Engineer: The target is RNA pyrophosphohydrolase from Alphaproteobacteria.

Target sequence: MRLLLRLYPFARFFLRLYWRFSRPLTAGARVLVIDEKDRVLLVRHTYLPGWYLPGGGVDGGETMRRAAERELWEEVGVTPKEELEFFGLYANFAEFKSDHVSLFVLRAFDIEARPNREIAEFGFFCQDALPVETSKATRVRIREVMDDLTPPDHWAVD

Starting minibinder: MKILTEEDLKKYKSEEALEEFIRARWEAGERPLALEDADGNIYYAVNKDFLDELLRKARELRARA

Backbone model:
Amino acid sequence: MRLLLRLYPFARFFLRLYWRFSRPLTAGARVLVIDEKDRVLLVRHTYLPGWYLPGGGVDGGETMRRAAERELWEEVGVTPKEELEFFGLYANFAEFKSDHVSLFVLRAFDIEARPNREIAEFGFFCQDALPVETSKATRVRIREVMDDLTPPDHWAVD
Amino acid sequence: MKILTEEDLKKYKSEEALEEFIRARWEAGERPLALEDADGNIYYAVNKDFLDELLRKARELRARA
Repeated sequence: MRLLLRLYPFARFFLRLYWRFSRPLTAGARVLVIDEKDRVLLVRHTYLPGWYLPGGGVDGGETMRRAAERELWEEVGVTPKEELEFFGLYANFAEFKSDHVSLFVLRAFDIEARPNREIAEFGFFCQDALPVETSKATRVRIREVMDDLTPPDHWAVD
Repeated sequence: MKILTEEDLKKYKSEEALEEFIRARWEAGERPLALEDADGNIYYAVNKDFLDELLRKARELRARA
């Protein structure tokens, strides 16, 4: 371990060079949580402006559905009371990776208090009163789910 | 868990009294604290780092005409 740390600057340089040429495939999962009054769960991170759907990256050895359940618990303390319903799969490409995001829907759940350093706040919002800083992609995903529209291939909105 | 509303918050005679009430409930273990705003949105404070933001929202909601 300590020898590897002494070599870290060289290893880091070659690793970054590798990533520029390899463009790894990654997976993420997001969940649209809807309460009995059709309000939607959004989160605000301490380190990123705007309101987003809860979710995150898929770890090795877990399914997208399992990752979605794990992220719900870790971020907001939500525990599903039903199986998450798959809605769509989206390309969300970045400079150094090809990310693919699954979107799930959840309507029956419990919520418990949970410490979290990465989340500044979360809330359940009426669809006609979403926070002004809600991301464009999030607004479109909410409409697509609520109106049962066919999802597009890409997460980003022009 | 009880969601605090504008009606609940306006019962307090001052911002200071409102803050004391909310902090006392937090210290007594009432968690998560939840607040419904005028638009029907519900905000949750799940740990102490977020309680100040909830208090700011509560003061604003209490002060509405």

Analyst: Every structure and binding effect here is computed, not measured.

Engineer: Should I prioritize V46A when choosing which binders to make?

Analyst: Yes, predicted binding rises. In a binder loop, valine packs against target F122. Alanine keeps that contact, adds target I119 and forms backbone hydrogen bonds with target N116 and A120. The smaller side chain probably lets the backbones approach. This becomes the template.

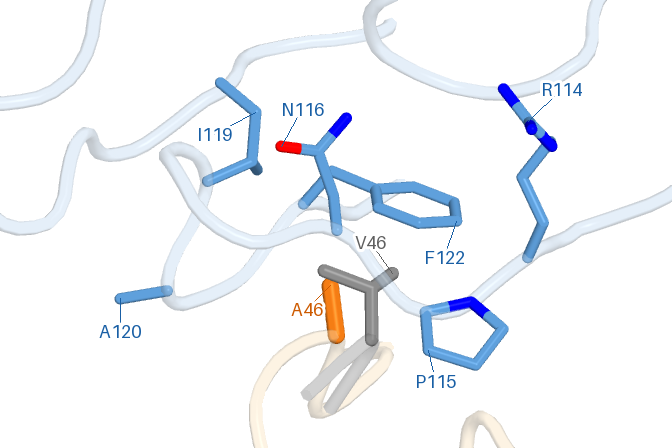
V46A near target N116, I119, A120 and F122, with the old side chain gray, the new one orange and the target blue. Only one of the repeated predictions is pictured each time, with dashes for its possible hydrogen bonds; the description keeps to bonds found in a majority of the models.

Engineer: Should the combination of N41F, N47D and F50H be avoided?

Analyst: Yes, predicted binding drops sharply, and no reliable complex emerges. In the template, binder N41 hydrogen-bonds to the target backbone at C126 and A129, binder N47 does so at N116 and R117, and binder F50 rests against target T46 and A120. Phenylalanine cannot supply asparagine's side-chain bonds, but any of the changes could be responsible.

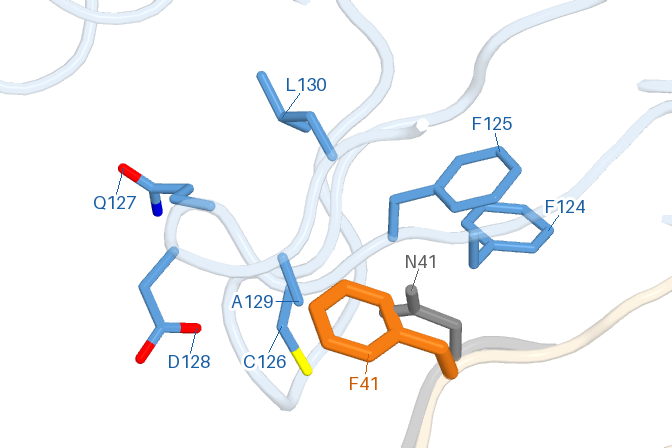
N41F beside target F125, C126 and A129.

Engineer: Does F50Q weaken or strengthen binding?

Analyst: It weakens it in the prediction. This position in the binder's third helix trades target T46 and A120 for F122. Binder E53 gains target E121, but binder R31 and P32 lose contacts with target R114, P115 and F122. Loosening that loop may outweigh the gains.

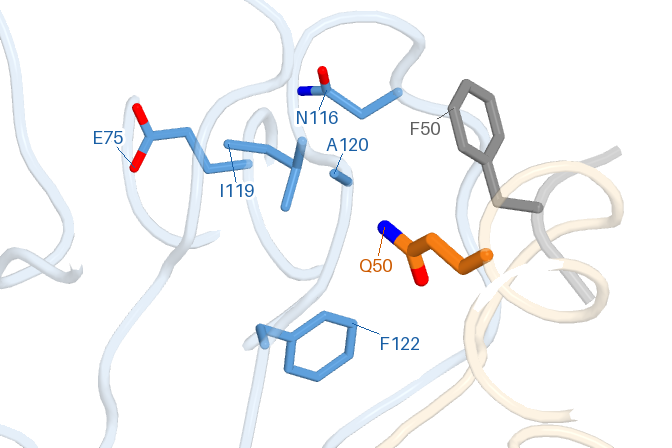
F50Q near target I119, A120 and F122.

Engineer: In your opinion, does N41L with Y44S push affinity up or down?

Analyst: Far down, as modelled, with no dependable binding arrangement. Both sit on the binder's third strand, which pairs with a target strand. Serine is too small to cover target A113, F122 and F124 as tyrosine does, and leucine lacks asparagine's hydrogen-bonding amide. Either loss could matter.

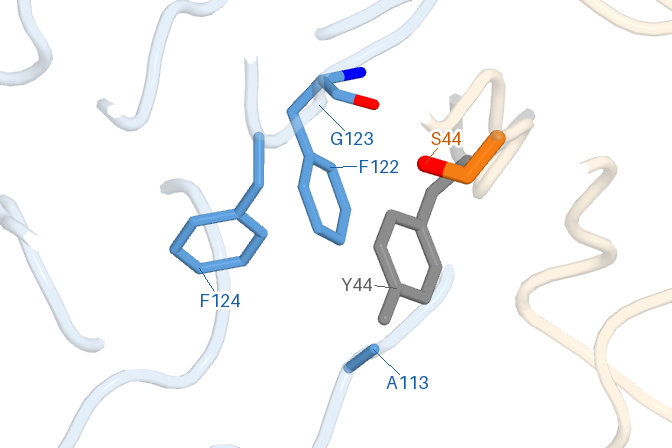
Y44S near target A113, F122 and F124.

Engineer: Sort N47S into one of three bins: stronger binder, weaker binder or no change.

Analyst: A much weaker binder, by prediction. The loop asparagine bonds to the backbone of target N116 and R117, whereas serine holds no lasting contact. It may be too short to reach in this arrangement.

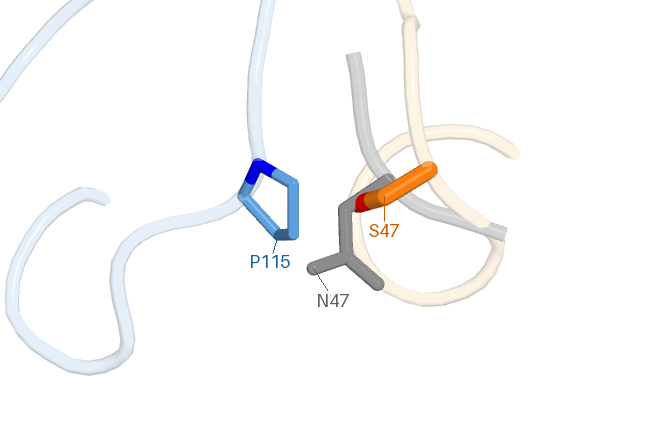
N47S beside target P115.

Engineer: Does R31E deserve priority?

Analyst: No, expected binding falls steeply, and the binder cannot be placed with confidence. The loop arginine lies against target P115. Glutamate shortens the side chain and reverses its charge, though that contact alone hardly explains so large a loss.

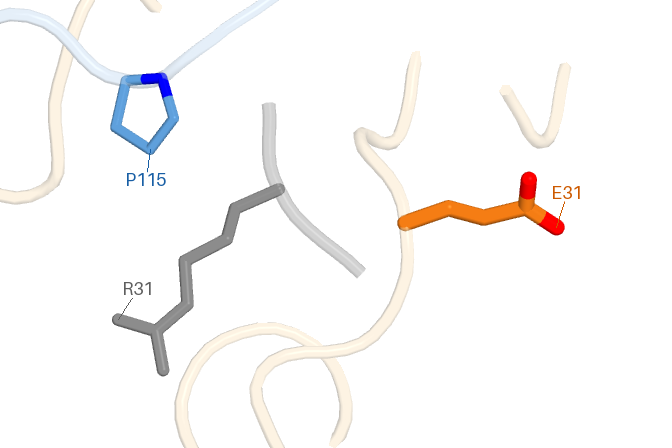
R31E beside target P115.

Engineer: Should I avoid combining N41I, Y43W and A46E?

Analyst: Yes, computed binding drops heavily, leaving no trustworthy pose. Isoleucine removes the amide at binder 41, tryptophan adds bulk where binder Y43 meets target W51 and F125, and glutamate puts a larger, charged group where alanine sits close to the target backbone. Each is a plausible cause.

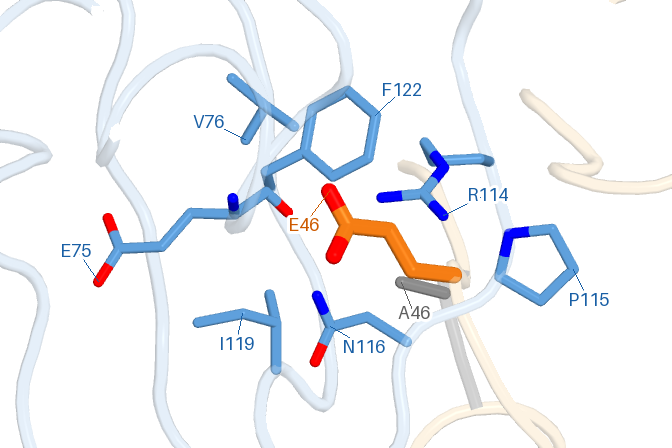
A46E near target E75, N116, I119 and F122.

Engineer: Do Y12F and K57R together weaken or strengthen binding?

Analyst: They strengthen predicted binding, and both join the template. Binder loop position 12 has no stable target contact either way. On the third helix, arginine keeps lysine's salt bridge to target E121, despite nearing the positive target R44. Binder P32 and N47 also gain packing on target P115 and A120, respectively. Arginine's broad charged group may suit the glutamate, but this round cannot separate the changes.

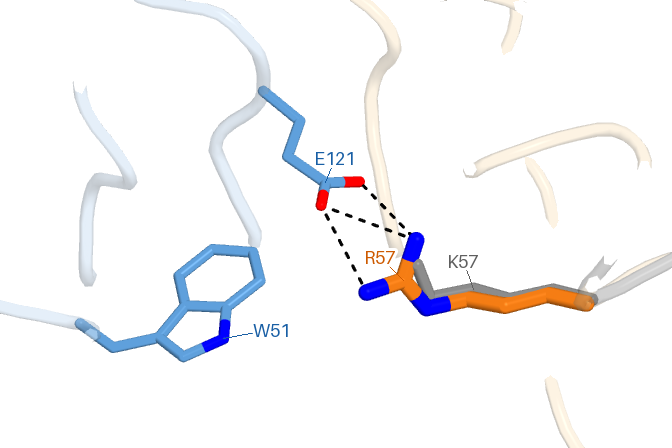
K57R near target W51 and E121.

Engineer: I'd welcome your view on N41S, F50N and R57K together: affinity up or down?

Analyst: Down a long way in the prediction, with no credible complex. Serine shortens the group bonding to target C126 and A129, asparagine removes the ring against target T46 and A120, and lysine replaces the arginine paired with target E121. Their separate costs are unknown.

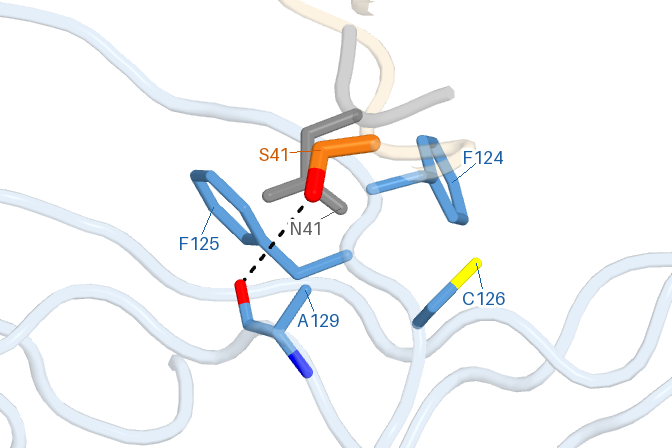
N41S near target F125, C126 and A129.

Engineer: Which bin takes Y44V: stronger, weaker or no change?

Analyst: Weaker, as computed. Valine preserves the strand's backbone bond and packing with target F122, but loses target A113 and F124. In this template, the larger ring seems needed to span that surface.

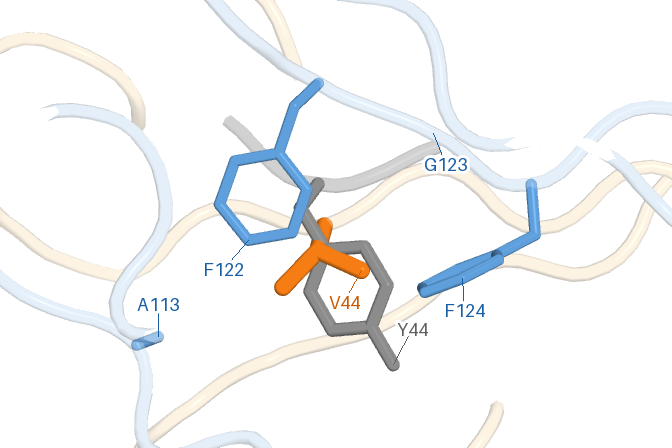
Y44V near target A113, F122 and F124.

Engineer: Should I prioritize I42L, N47S and F50Q as a set?

Analyst: Yes, modelled binding rises, making this the template. On the strand, leucine keeps isoleucine's packing against target R39 and backbone bond with target F124. Serine gives up asparagine's hydrogen bonds and lies against target P115. Glutamine leaves target T46 and A120, bonds to the backbone of target I119 and meets F122. Binder E53 gains a salt bridge to target R44, while binder R31 and P32 lose some packing. N47S and F50Q each hurt alone on an earlier template, so the changes may support a shifted fit together.

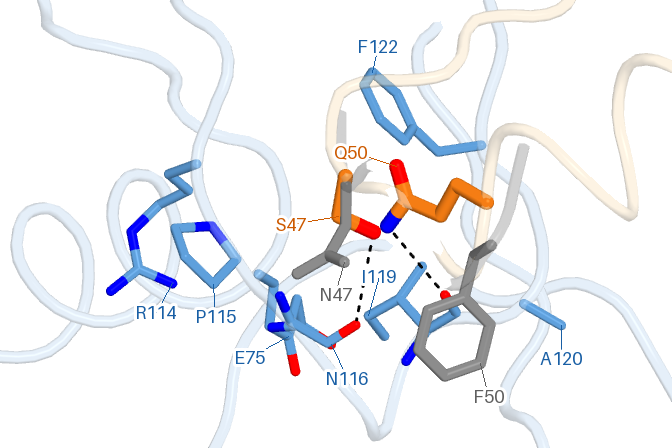
N47S and F50Q near target P115, N116, I119 and F122.

Engineer: Should L42I with R57K be avoided?

Analyst: Yes, predicted binding drops. Isoleucine makes the same contacts as leucine, but lysine only grazes target E121, where arginine forms a salt bridge. That loss is a likely cause, though the branching at binder 42 could also matter.

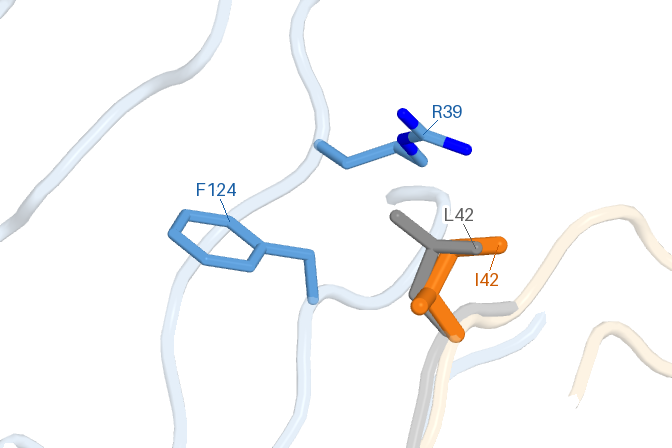
L42I near target R39 and F124.

Engineer: Do P32A, E36D and D39W together weaken or strengthen binding?

Analyst: They weaken it, as modelled. Alanine loses the loop proline's packing against target E112 and A113. Aspartate, on the second strand, loses a faint contact with target R39. Tryptophan, in a loop, meets only target A129, as its predecessor does. The lost proline contacts may matter most, but that change is not isolated.

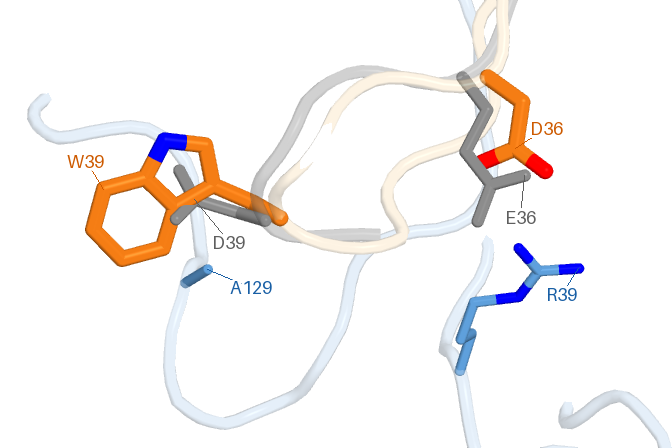
D39W and E36D near target R39 and A129.

Engineer: On the current template, would you say Y44V pushes affinity up or down?

Analyst: Up, by prediction, and valine enters the template. It keeps the backbone bond with target F122 and this time packs against both F122 and F124, giving up target I111. Retaining F124 may be why valine is now tolerated. The contacts don't explain the gain, however, since binder P32 and A46 lose target A113, and binder R56 loses a salt bridge to target E121.

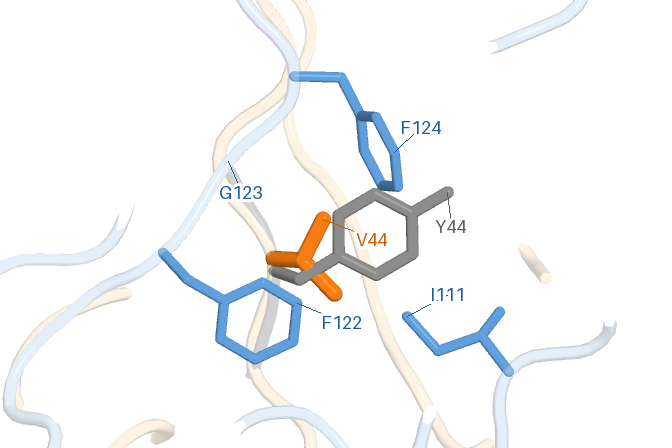
Y44V near target I111, F122 and F124.

Engineer: Sort D52E with R62H: stronger, weaker or no change.

Analyst: Essentially no predicted change, so the template stays. Both positions lie on the binder's third helix, and neither engages the target steadily before or after.

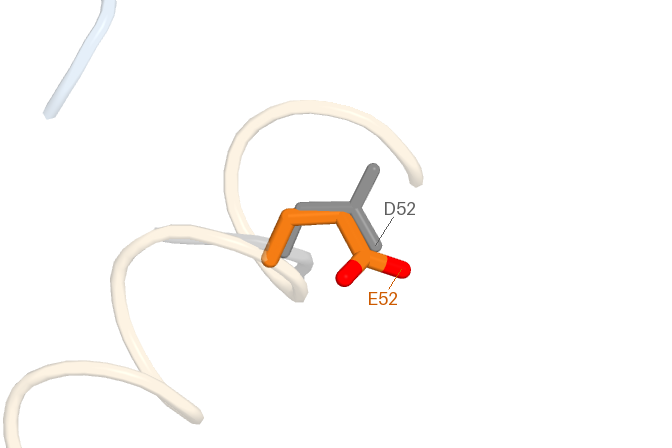
D52E, with no target residue close enough to draw.

Engineer: Is P32S one to prioritize?

Analyst: No, expected binding falls sharply. Proline packs against target I111 and E112, while serine just brushes A113. Binder R31, L42 and V44 lose packing on target A113, R39 and F124, respectively, although binder Y43 and A46 gain contacts. Proline's rigid ring may hold the loop in a shape that also helps seat the strand.

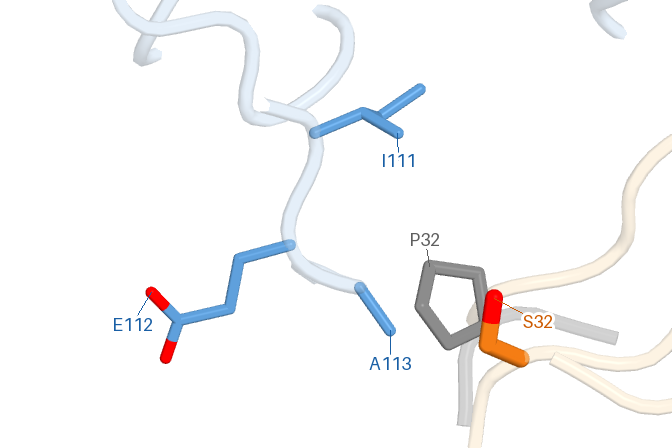
P32S near target I111, E112 and A113.

Engineer: Should I avoid E36A, L42G and V44N together?

Analyst: Yes, computed binding drops greatly, and no convincing pose remains. Alanine replaces a glutamate that skims target R39. Glycine removes the side chain packed against that arginine and may loosen the strand, while asparagine puts a polar group against target F122 and F124. The blame cannot be divided.

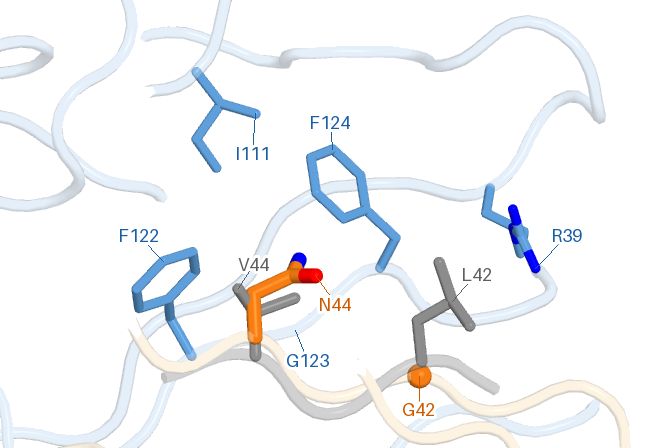
V44N and L42G near target R39, F122 and F124.

Engineer: Which design comes out best overall?

Analyst: The one carrying Y12F, I42L, Y44V, V46A, N47S, F50Q and K57R. It is predicted to bind far better than the start, with a confidently modelled interface.

Final sequence: MKILTEEDLKKFKSEEALEEFIRARWEAGERPLALEDADGNLYVAASKDQLDELLRRARELRARA

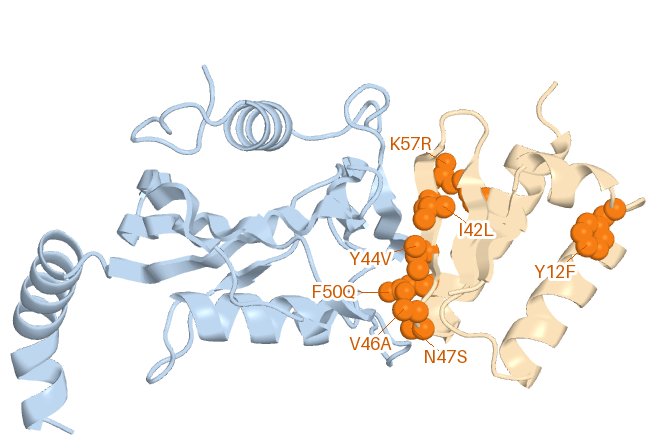
The whole final complex, with the target pale blue, the binder pale orange and side chains that differ from the start as orange spheres.

Engineer: What does this target want from a binder?

Analyst: The predictions favor a strand that pairs with the target backbone at F122 and F124. Along it, they favor asparagine at binder 41 for hydrogen bonds, an aliphatic side chain at 42 against target R39, tyrosine at 43 against target F125, and a hydrophobic residue at 44 reaching both target F122 and F124. The evidence for 41 to 43 comes only from contacts and combined changes.

Around the strand, they favor binder R31 and P32 in one loop and a small alanine at 46 in another. Polar binder S47 and Q50 bond to the target backbone at N116 and I119, while binder E53 and R57 complement the charges of target R44 and E121.

They argue against glutamate at binder 31, serine at 32, and combinations that strip the strand's hydrophobic side chains or replace N41. Preferences at binder 44, 47 and 50 depend on the surrounding design, so those positions are best judged together.